# A minibinder against a Nitrospirota carboxymuconolactone decarboxylase family protein

The starting design is a 72-residue helical minibinder against a carboxymuconolactone decarboxylase family protein from a Nitrospirota bacterium.

Target: MTQSPTSSPEMTSILEPIRRQLGFIPNLLDELKKNPAVLRTYLQGQQALASGMLSPREQQAVQLRVSVMNQCTYCQAAHRWLGKQVGLTGEEIQTIERGEVPPKDTDLAGVIHATSLLFERKGWLNPETLQMLERQGVSREKLYEIIAYIGLKTISNYINHVAHTPIDSQFTSSGSQV

Starting design: DFLRRLFGSPNRDELLDRMFEQAQRAYRRALERAERTGDPDDRRAAARAYNNLFFFPFYIVIAYLDYREENR

Predicted structure:
């Protein structure tokens, strides 16, 4: 390290826009900022995928499902909280966590199914499976976004394992309902 | 450009607060409409507005990272 602390105040305050808007800085982000390239990778990936073909409900369902399969209790808590903000019900959240298809909610069924299959089979999906997923509303474009989320969440999931990141109390307390 | 405007402004925090408040209002309007109509299109619009609101500070952090890179 060749620079003084005053020449790095941007990194000590880089996340203040998040604190200012959310009222807290999620502990994961404090961990990610230890490496600015990793922080940038994660945030830019989130930004790009947020504008993709998956709806906000589908985005949260996929990320919750990946976090369960990667055994990350931090991100499981975070995505339950975020899922509620975009309209996931408690029943839908529990179904996603168990890897089941939500009853009567066809907008999530395909993406939950695709996420589990992609994860379990490491992307080795035969043509019959691909056709079945397309019939469930998972186009090739959505499928590739799910793959991207598997990669992106593995970054955050594994970092939380390494750091033993504590779960923010804000993710476990009663919050706004959609 | 946005970076020069943001970092050249002596009232940066006030500018960011106003931008955030605009995103909050857009979300509230979209949510109220979706609740009133029950229309799936309006619900999708509300969810997109929520994403914009939630990711707003992320965009600013990315801008800060870009600013640091340009001034390294």
């Amino acid at each position: 390290m060749t620079q003084s602390p005053t020449s790095s105040p941007e990194m000590t305050s880089i996340l203040e826009p998040i604190r200012r808007q959310l009222g807290f800085i999620p502990n994961l982000l404090d961990e990610l900022k230890k490496n600015p390239a990793v922080l940038r990778t994660y945030l830019q990936g989130q930004q790009a995928l947020a504008s993709g073909m998956l709806s906000p409900r589908e985005q949260q369902a996929v990320q919750l499902r990946v976090s369960v399969m990667n055994q990350c209790t931090y991100c499981q808590a975070a995505h339950r909280w975020l899922g509620k903000q975009v309209g996931l019900t408690g029943e839908e959240i529990q179904t996603i966590e168990r890897g089941e298809v939500p009853p009567k909610d066809t907008d999530l069924a395909g993406v939950i199914h695709a996420t589990s299959l992609l994860f379990e089979r490491k992307g080795w999906l035969n043509p019959e499976t691909l056709q079945m997923l397309e019939r469930q509303g998972v186009s090739r474009e959505k499928l590739y976004e799910i793959i991207a989320y598997i990669g992106l969440k593995t970054i955050s999931n594994y970092i939380n394992h390494v750091a033993h990141t504590p779960i923010d109390s804000q993710f476990t307390s009663s919050g706004s309902q959609v | 450009d946005f970076l020069r405007r943001l970092f050249g402004s002596p009232n940066r925090d006030e500018l960011l607060d106003r931008m955030f408040e605009q995103a909050q209002r857009a979300y509230r309007r979209a949510l109220e409409r979706a609740e009133r109509t029950g229309d799936p299109d309006d619900r999708r619009a509300a969810a997109r507005a929520y994403n914009n609101l939630f990711f707003f500070p992320f965009y600013i952090v990315i801008a800060y990272l870009d600013y640091r890179e340009e001034n390294r």

Binder helix 3 makes most of the contacts. Its F54, P57, F58, V61 and I62 lie along a hydrophobic patch that includes target I18, L22, L29 and L43. Binder D17, on helix 2, forms a salt bridge with target R20, and binder D66 with target R40.

All structures and binding effects here are computed, not measured. Each round makes substitutions in the template, the best design so far. Residues are the binder's unless marked as the target's.

## Helix 3 and the flanking contacts

Round 1 is F20L/F55R/L65M. F20 rests on target Q21, F55 on target Q46 and A50, and L65 on target I14, L39 and R40. Predicted affinity increases over the starting design, and this becomes the template. L20 keeps its contact, R55 hydrogen-bonds to target S51, and M65 reaches target P36. Arginine may suit this partly polar spot, though the three effects cannot be separated.

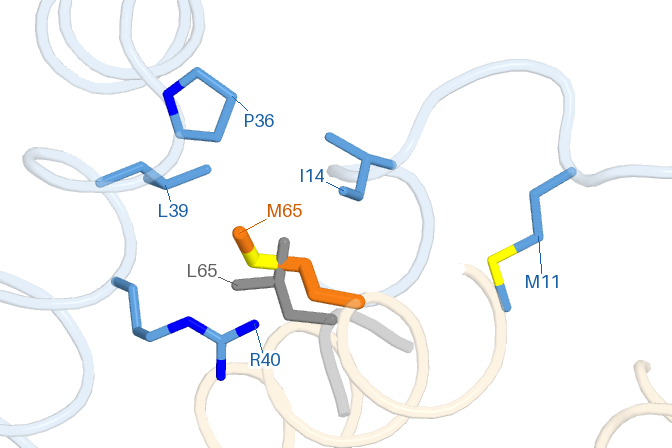
L65M near target I14, P36, L39 and R40, with the old side chain gray, the new one orange and target residues blue. Dashes in these pictures mark polar contacts in a single prediction; the discussion ignores those that don't recur across predictions.

Round 2 is G8A/R12P/I62L/M65F. G8 grazes the target's N-terminus, R12 hydrogen-bonds to the backbone of target P9, I62 meets target L43 and Q44, and M65 meets target I14, P36 and R40. For predicted binding, the set is strongly detrimental. L62 and F65 both add contacts, but A8 makes no lasting one and P12 loses the hydrogen bond. Proline may also disturb the start of helix 2.

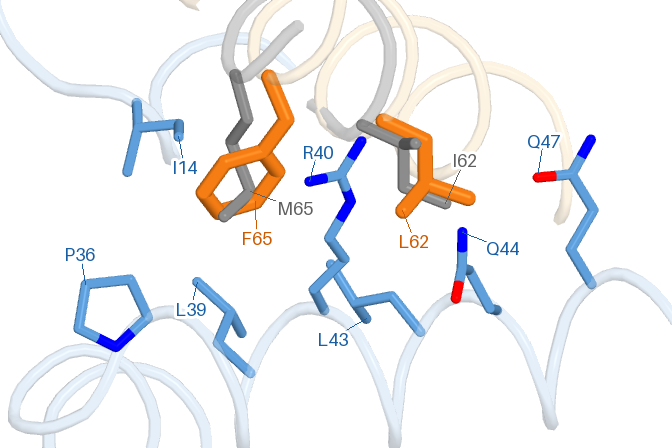
M65F and I62L beside target I14, P36, L39, R40, L43, Q44 and Q47.

Round 3 is Y27H/L53F/I60A. Y27 has no persistent target contact, L53 hydrogen-bonds through its backbone to target Q21, and I60 rests on target P17. The variant is predicted to bind much worse. F53 adds packing against target Q21, A60 still touches target P17, and H27 stays clear. The contacts explain little, though alanine may cover the proline too thinly.

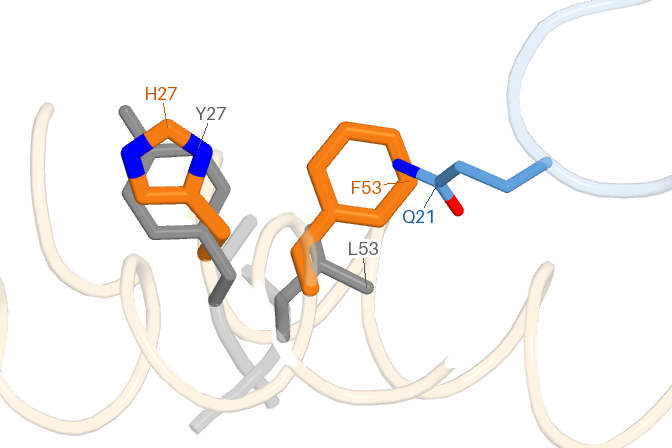
L53F and Y27H, shown with target Q21.

Round 4 is S9Q/Y59N/R68N. S9 makes a backbone hydrogen bond to target S8, Y59 brushes target Q47, and R68 brushes target E10 and I14. Relative to the template, predicted affinity decreases. N59 hydrogen-bonds to target Q47, but Q9 and N68 lose touch with the target, which may outweigh that gain.

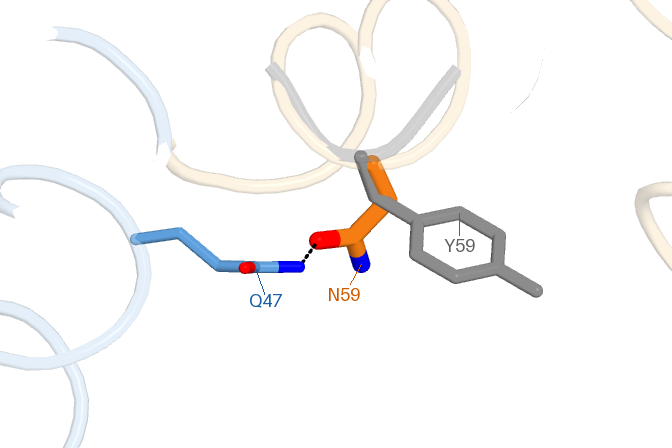
Y59N next to target Q47.

## The aromatic cluster and its surroundings

Round 5 is Y50F/L53F. Y50 lies against target P56 and V86, and L53 has its backbone bond to target Q21. In the model, the pair is beneficial for binding, and it becomes the template. F50 sits against target L82, Q85 and V86, while F53 keeps the bond and packs against target Q21 and V178. Losing the hydroxyl plausibly lets ring 50 settle among nonpolar side chains. The result also suggests that L53F was not the main problem in round 3.

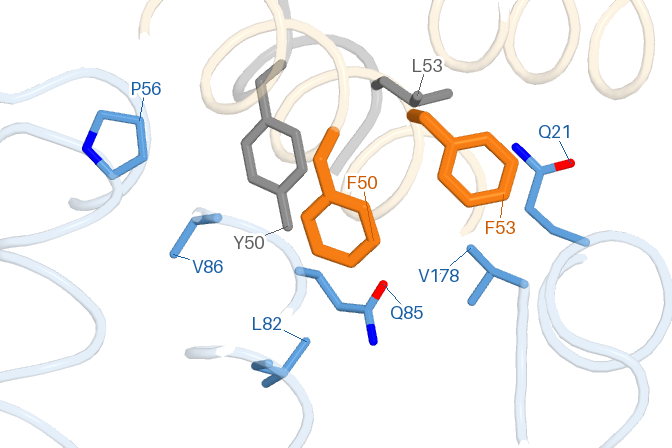
Y50F and L53F among target Q21, P56, L82, Q85, V86 and V178.

Round 6 is Y59E/Y64L. Y59 skims target Q47, and Y64 rests on target I14. The variant is expected to bind about equally, so the template stays. Both new residues keep the old contacts, suggesting that neither site needs a ring.

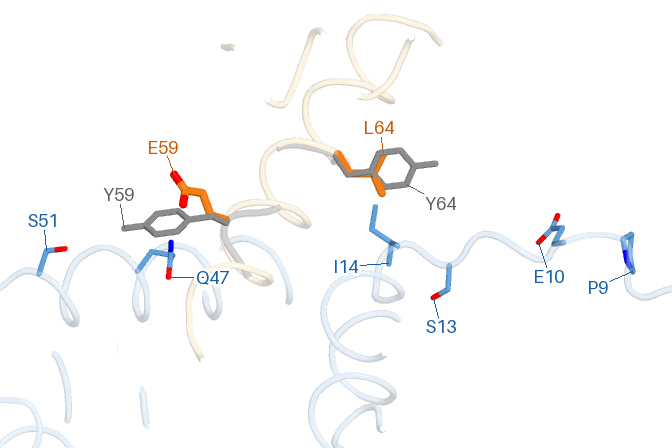
Y64L and Y59E with target E10, I14, Q47 and S51.

Round 7 is L16F/F50Y/D66G. L16 touches target P17 and R20, F50 meets target L82, Q85 and V86, and D66 pairs with target R40. Computed affinity falls sharply against the template. F16 keeps its contacts, but Y50 leaves target L82 and Q85 for P56. G66 loses the salt bridge, although E69 picks up target R40. The returning hydroxyl and a helix-weakening glycine could both contribute.

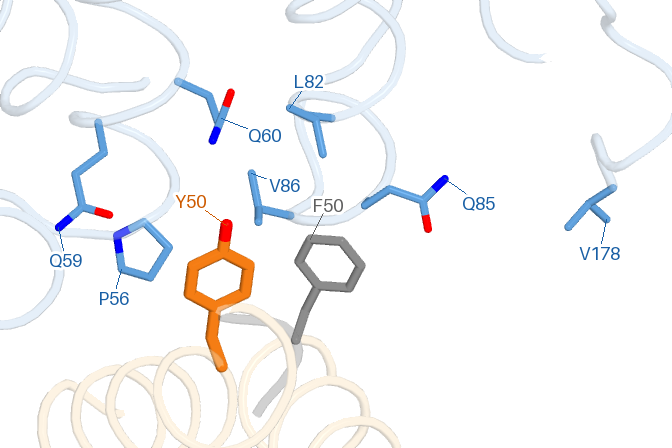
F50Y near target P56, L82, Q85 and V86.

Round 8 is L16F/R48H. L16 lies on target P17 and R20, and R48 on target P56. As far as predicted binding goes, the pair is detrimental. H48 keeps its contact, while F16 has no stable one. The ring may fit less well than leucine, but since it did make contact in round 7, this is uncertain.

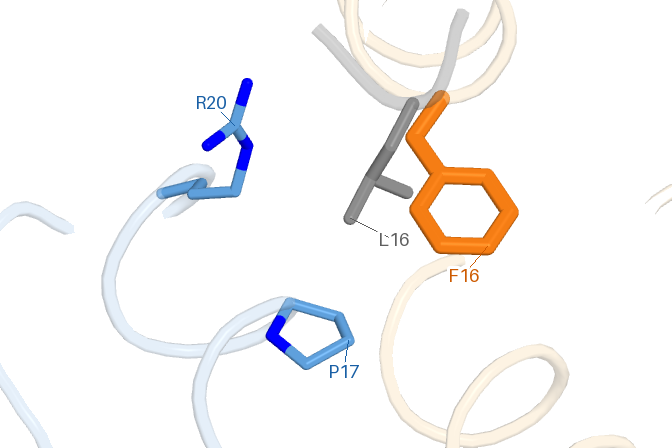
L16F beside target P17 and R20.

## The polar edge and the hydrophobic patch

Round 9 is D17E/R55S. D17 forms a salt bridge with target R20, while R55 touches target A50 and hydrogen-bonds to target S51 and the backbone of target Q47. The variant probably binds about as well, by prediction, and is not kept. E17 preserves the bridge, and S55 only grazes target A50. The arginine's hydrogen bonds therefore seem dispensable.

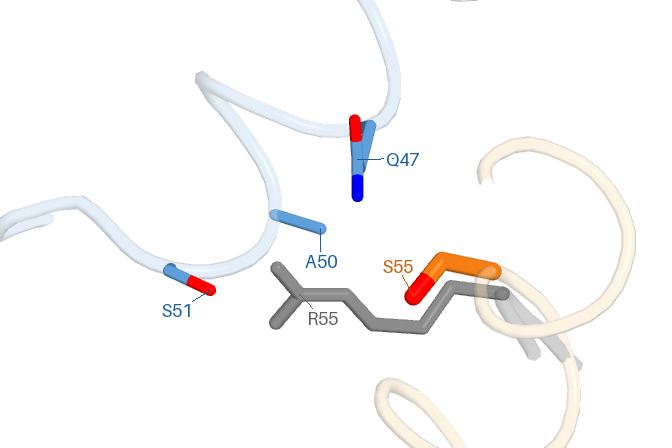
R55S with target Q47, A50 and S51.

Round 10 is N51Q/Y59R. N51 touches target P56 and hydrogen-bonds to target Q59, while Y59 brushes target Q47. Predicted affinity is maintained, and the template is unchanged. Q51 keeps the hydrogen bond, and R59 remains marginal. Position 59 appears to accept either charge, probably because it hardly engages the target.

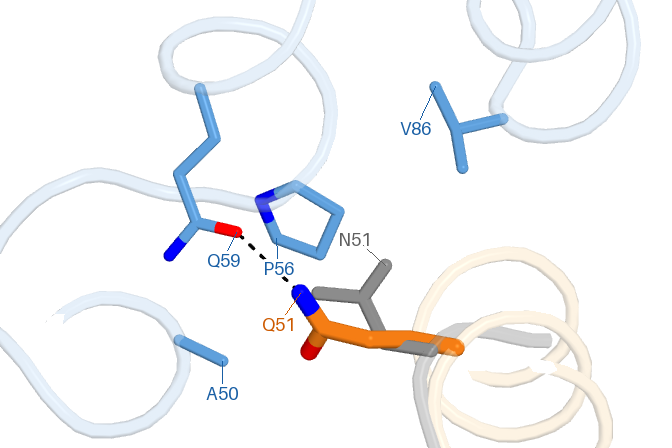
N51Q near target A50, P56, Q59 and V86.

Round 11 is R55L/I62L/Y64L. R55 contacts target Q47, A50 and S51, I62 meets target L43 and Q44, and Y64 meets target I14. For modelled binding, the set is neutral, and it is not adopted. L55 has a backbone bond to target Q47, L62 adds target R40, and L64 stays on target I14. Leucine seems to preserve the nonpolar packing at 62 and 64.

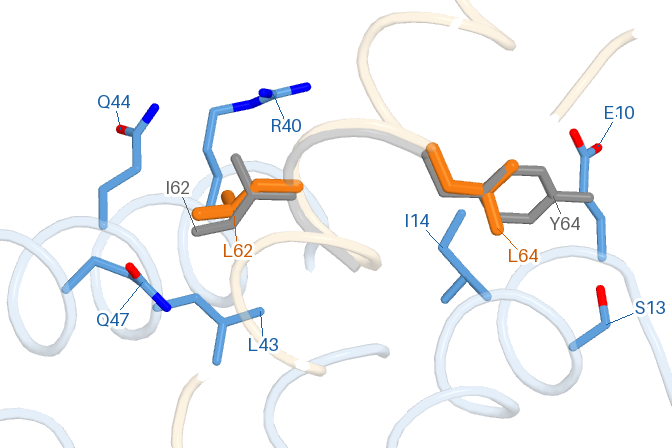
I62L and Y64L with target I14, R40, L43, Q44 and Q47.

Round 12 is L16Q/R28M/I62E. L16 rests on target P17 and R20, R28 hydrogen-bonds to the backbone of target V178, and I62 sits on target L43 and Q44. The variant is predicted to bind far worse. The model cannot place it reliably, so new contacts are unknown. A charge against target L43 is a plausible cause, but the other two substitutions also remove interacting side chains.

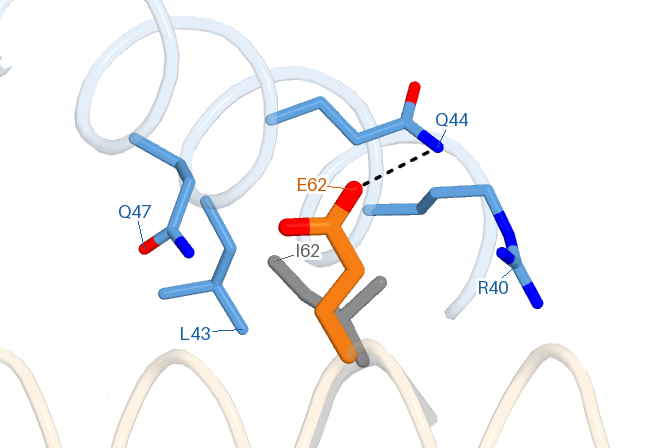
I62E, shown with target R40, L43, Q44 and Q47.

## Around target Q21, P56 and L82

Round 13 is Q24E/A47I/F54H/E69Y. Q24 grazes target V178, A47 touches target P56 and V86, F54 packs against target L22 and L82, and E69 has no lasting contact. Predicted affinity drops far below the template's. H54 only skims its surroundings, I47 loses target V86, and E24 and Y69 make no sustained contact. Histidine is probably too polar to replace phenylalanine between two leucines, though it is not tested alone.

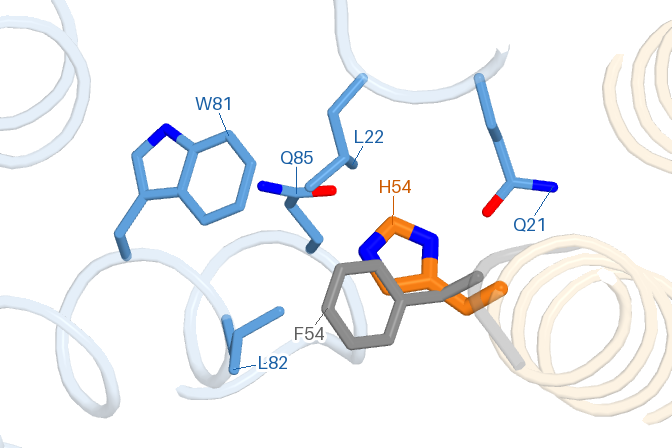
F54H among target Q21, L22, W81, L82 and Q85.

Round 14 is A47G/F50I/Y59A/R68K. A47 meets target P56 and V86, F50 meets target L82, Q85 and V86, Y59 skims target Q47, and R68 touches target E10. The combination is computed to be detrimental to binding. I50 retains only target Q85, G47 and K68 make glancing contacts, and A59 forms a backbone bond to target Q47. Smaller side chains at 47 and 50 likely leave target V86 poorly covered.

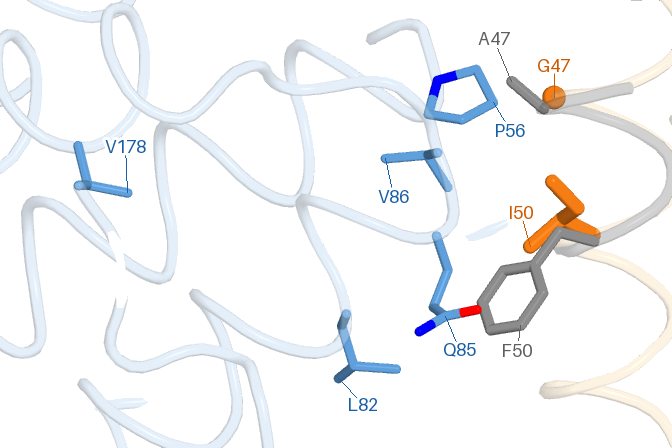
F50I and A47G near target P56, L82, Q85 and V86.

Round 15 is Q24R/N51Q/Y59E/I62L. Q24 grazes target V178, N51 contacts target P56 and Q59, Y59 brushes target Q47, and I62 meets target L43 and Q44. The variant is predicted to bind better and becomes the template. R24 hydrogen-bonds to the backbones of target Q21 and V178. Q51 keeps the bond to target Q59, E59 stays marginal, L62 adds target R40, and R68 gains a salt bridge to target E10. The other three substitutions each appeared in neutral rounds, so Q24R is the likeliest contributor, although no variant isolates it.

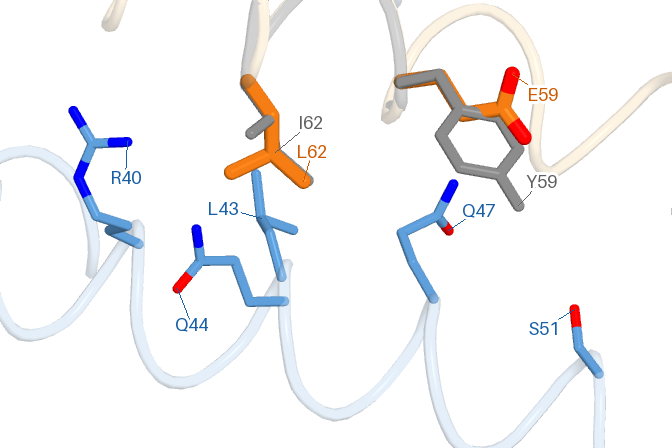
I62L and Y59E with target R40, L43, Q44, Q47 and S51.

## The resulting interface

The round 15 design is the best overall, with a confidently modelled interface and far better predicted binding than the start. It carries F20L/Q24R/Y50F/N51Q/L53F/F55R/Y59E/I62L/L65M.

Final design: DFLRRLFGSPNRDELLDRMLEQARRAYRRALERAERTGDPDDRRAAARAFQNFFRFPFEIVLAYMDYREENR

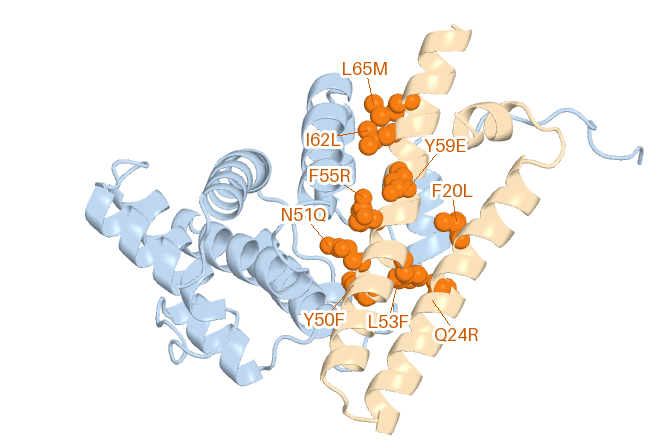
The final complex, with the target pale blue, the binder pale orange and side chains that differ from the start as orange spheres.

The predictions favor a nonpolar face on helix 3. Phenylalanines at 50, 53 and 54 cover target L22, L82, V86 and V178. P57, F58 and V61, never varied, lie over target I18 and its neighbors. Isoleucine or leucine at 62 meets target L43, and M65 meets target I14 and L39.

Around this face, they favor L16, an acid at 17 for target R20, D66 for target R40, R68 for target E10, an amide at 51 for target Q59, and probably a long hydrogen-bond donor at 24. Positions 55, 59 and 64 look tolerant.

The changes to avoid, all inferred from combined substitutions, are polar groups at 50, 54 or 62, smaller side chains at 47, 50 or 60, replacing L16, and proline or glycine in the contacting helices.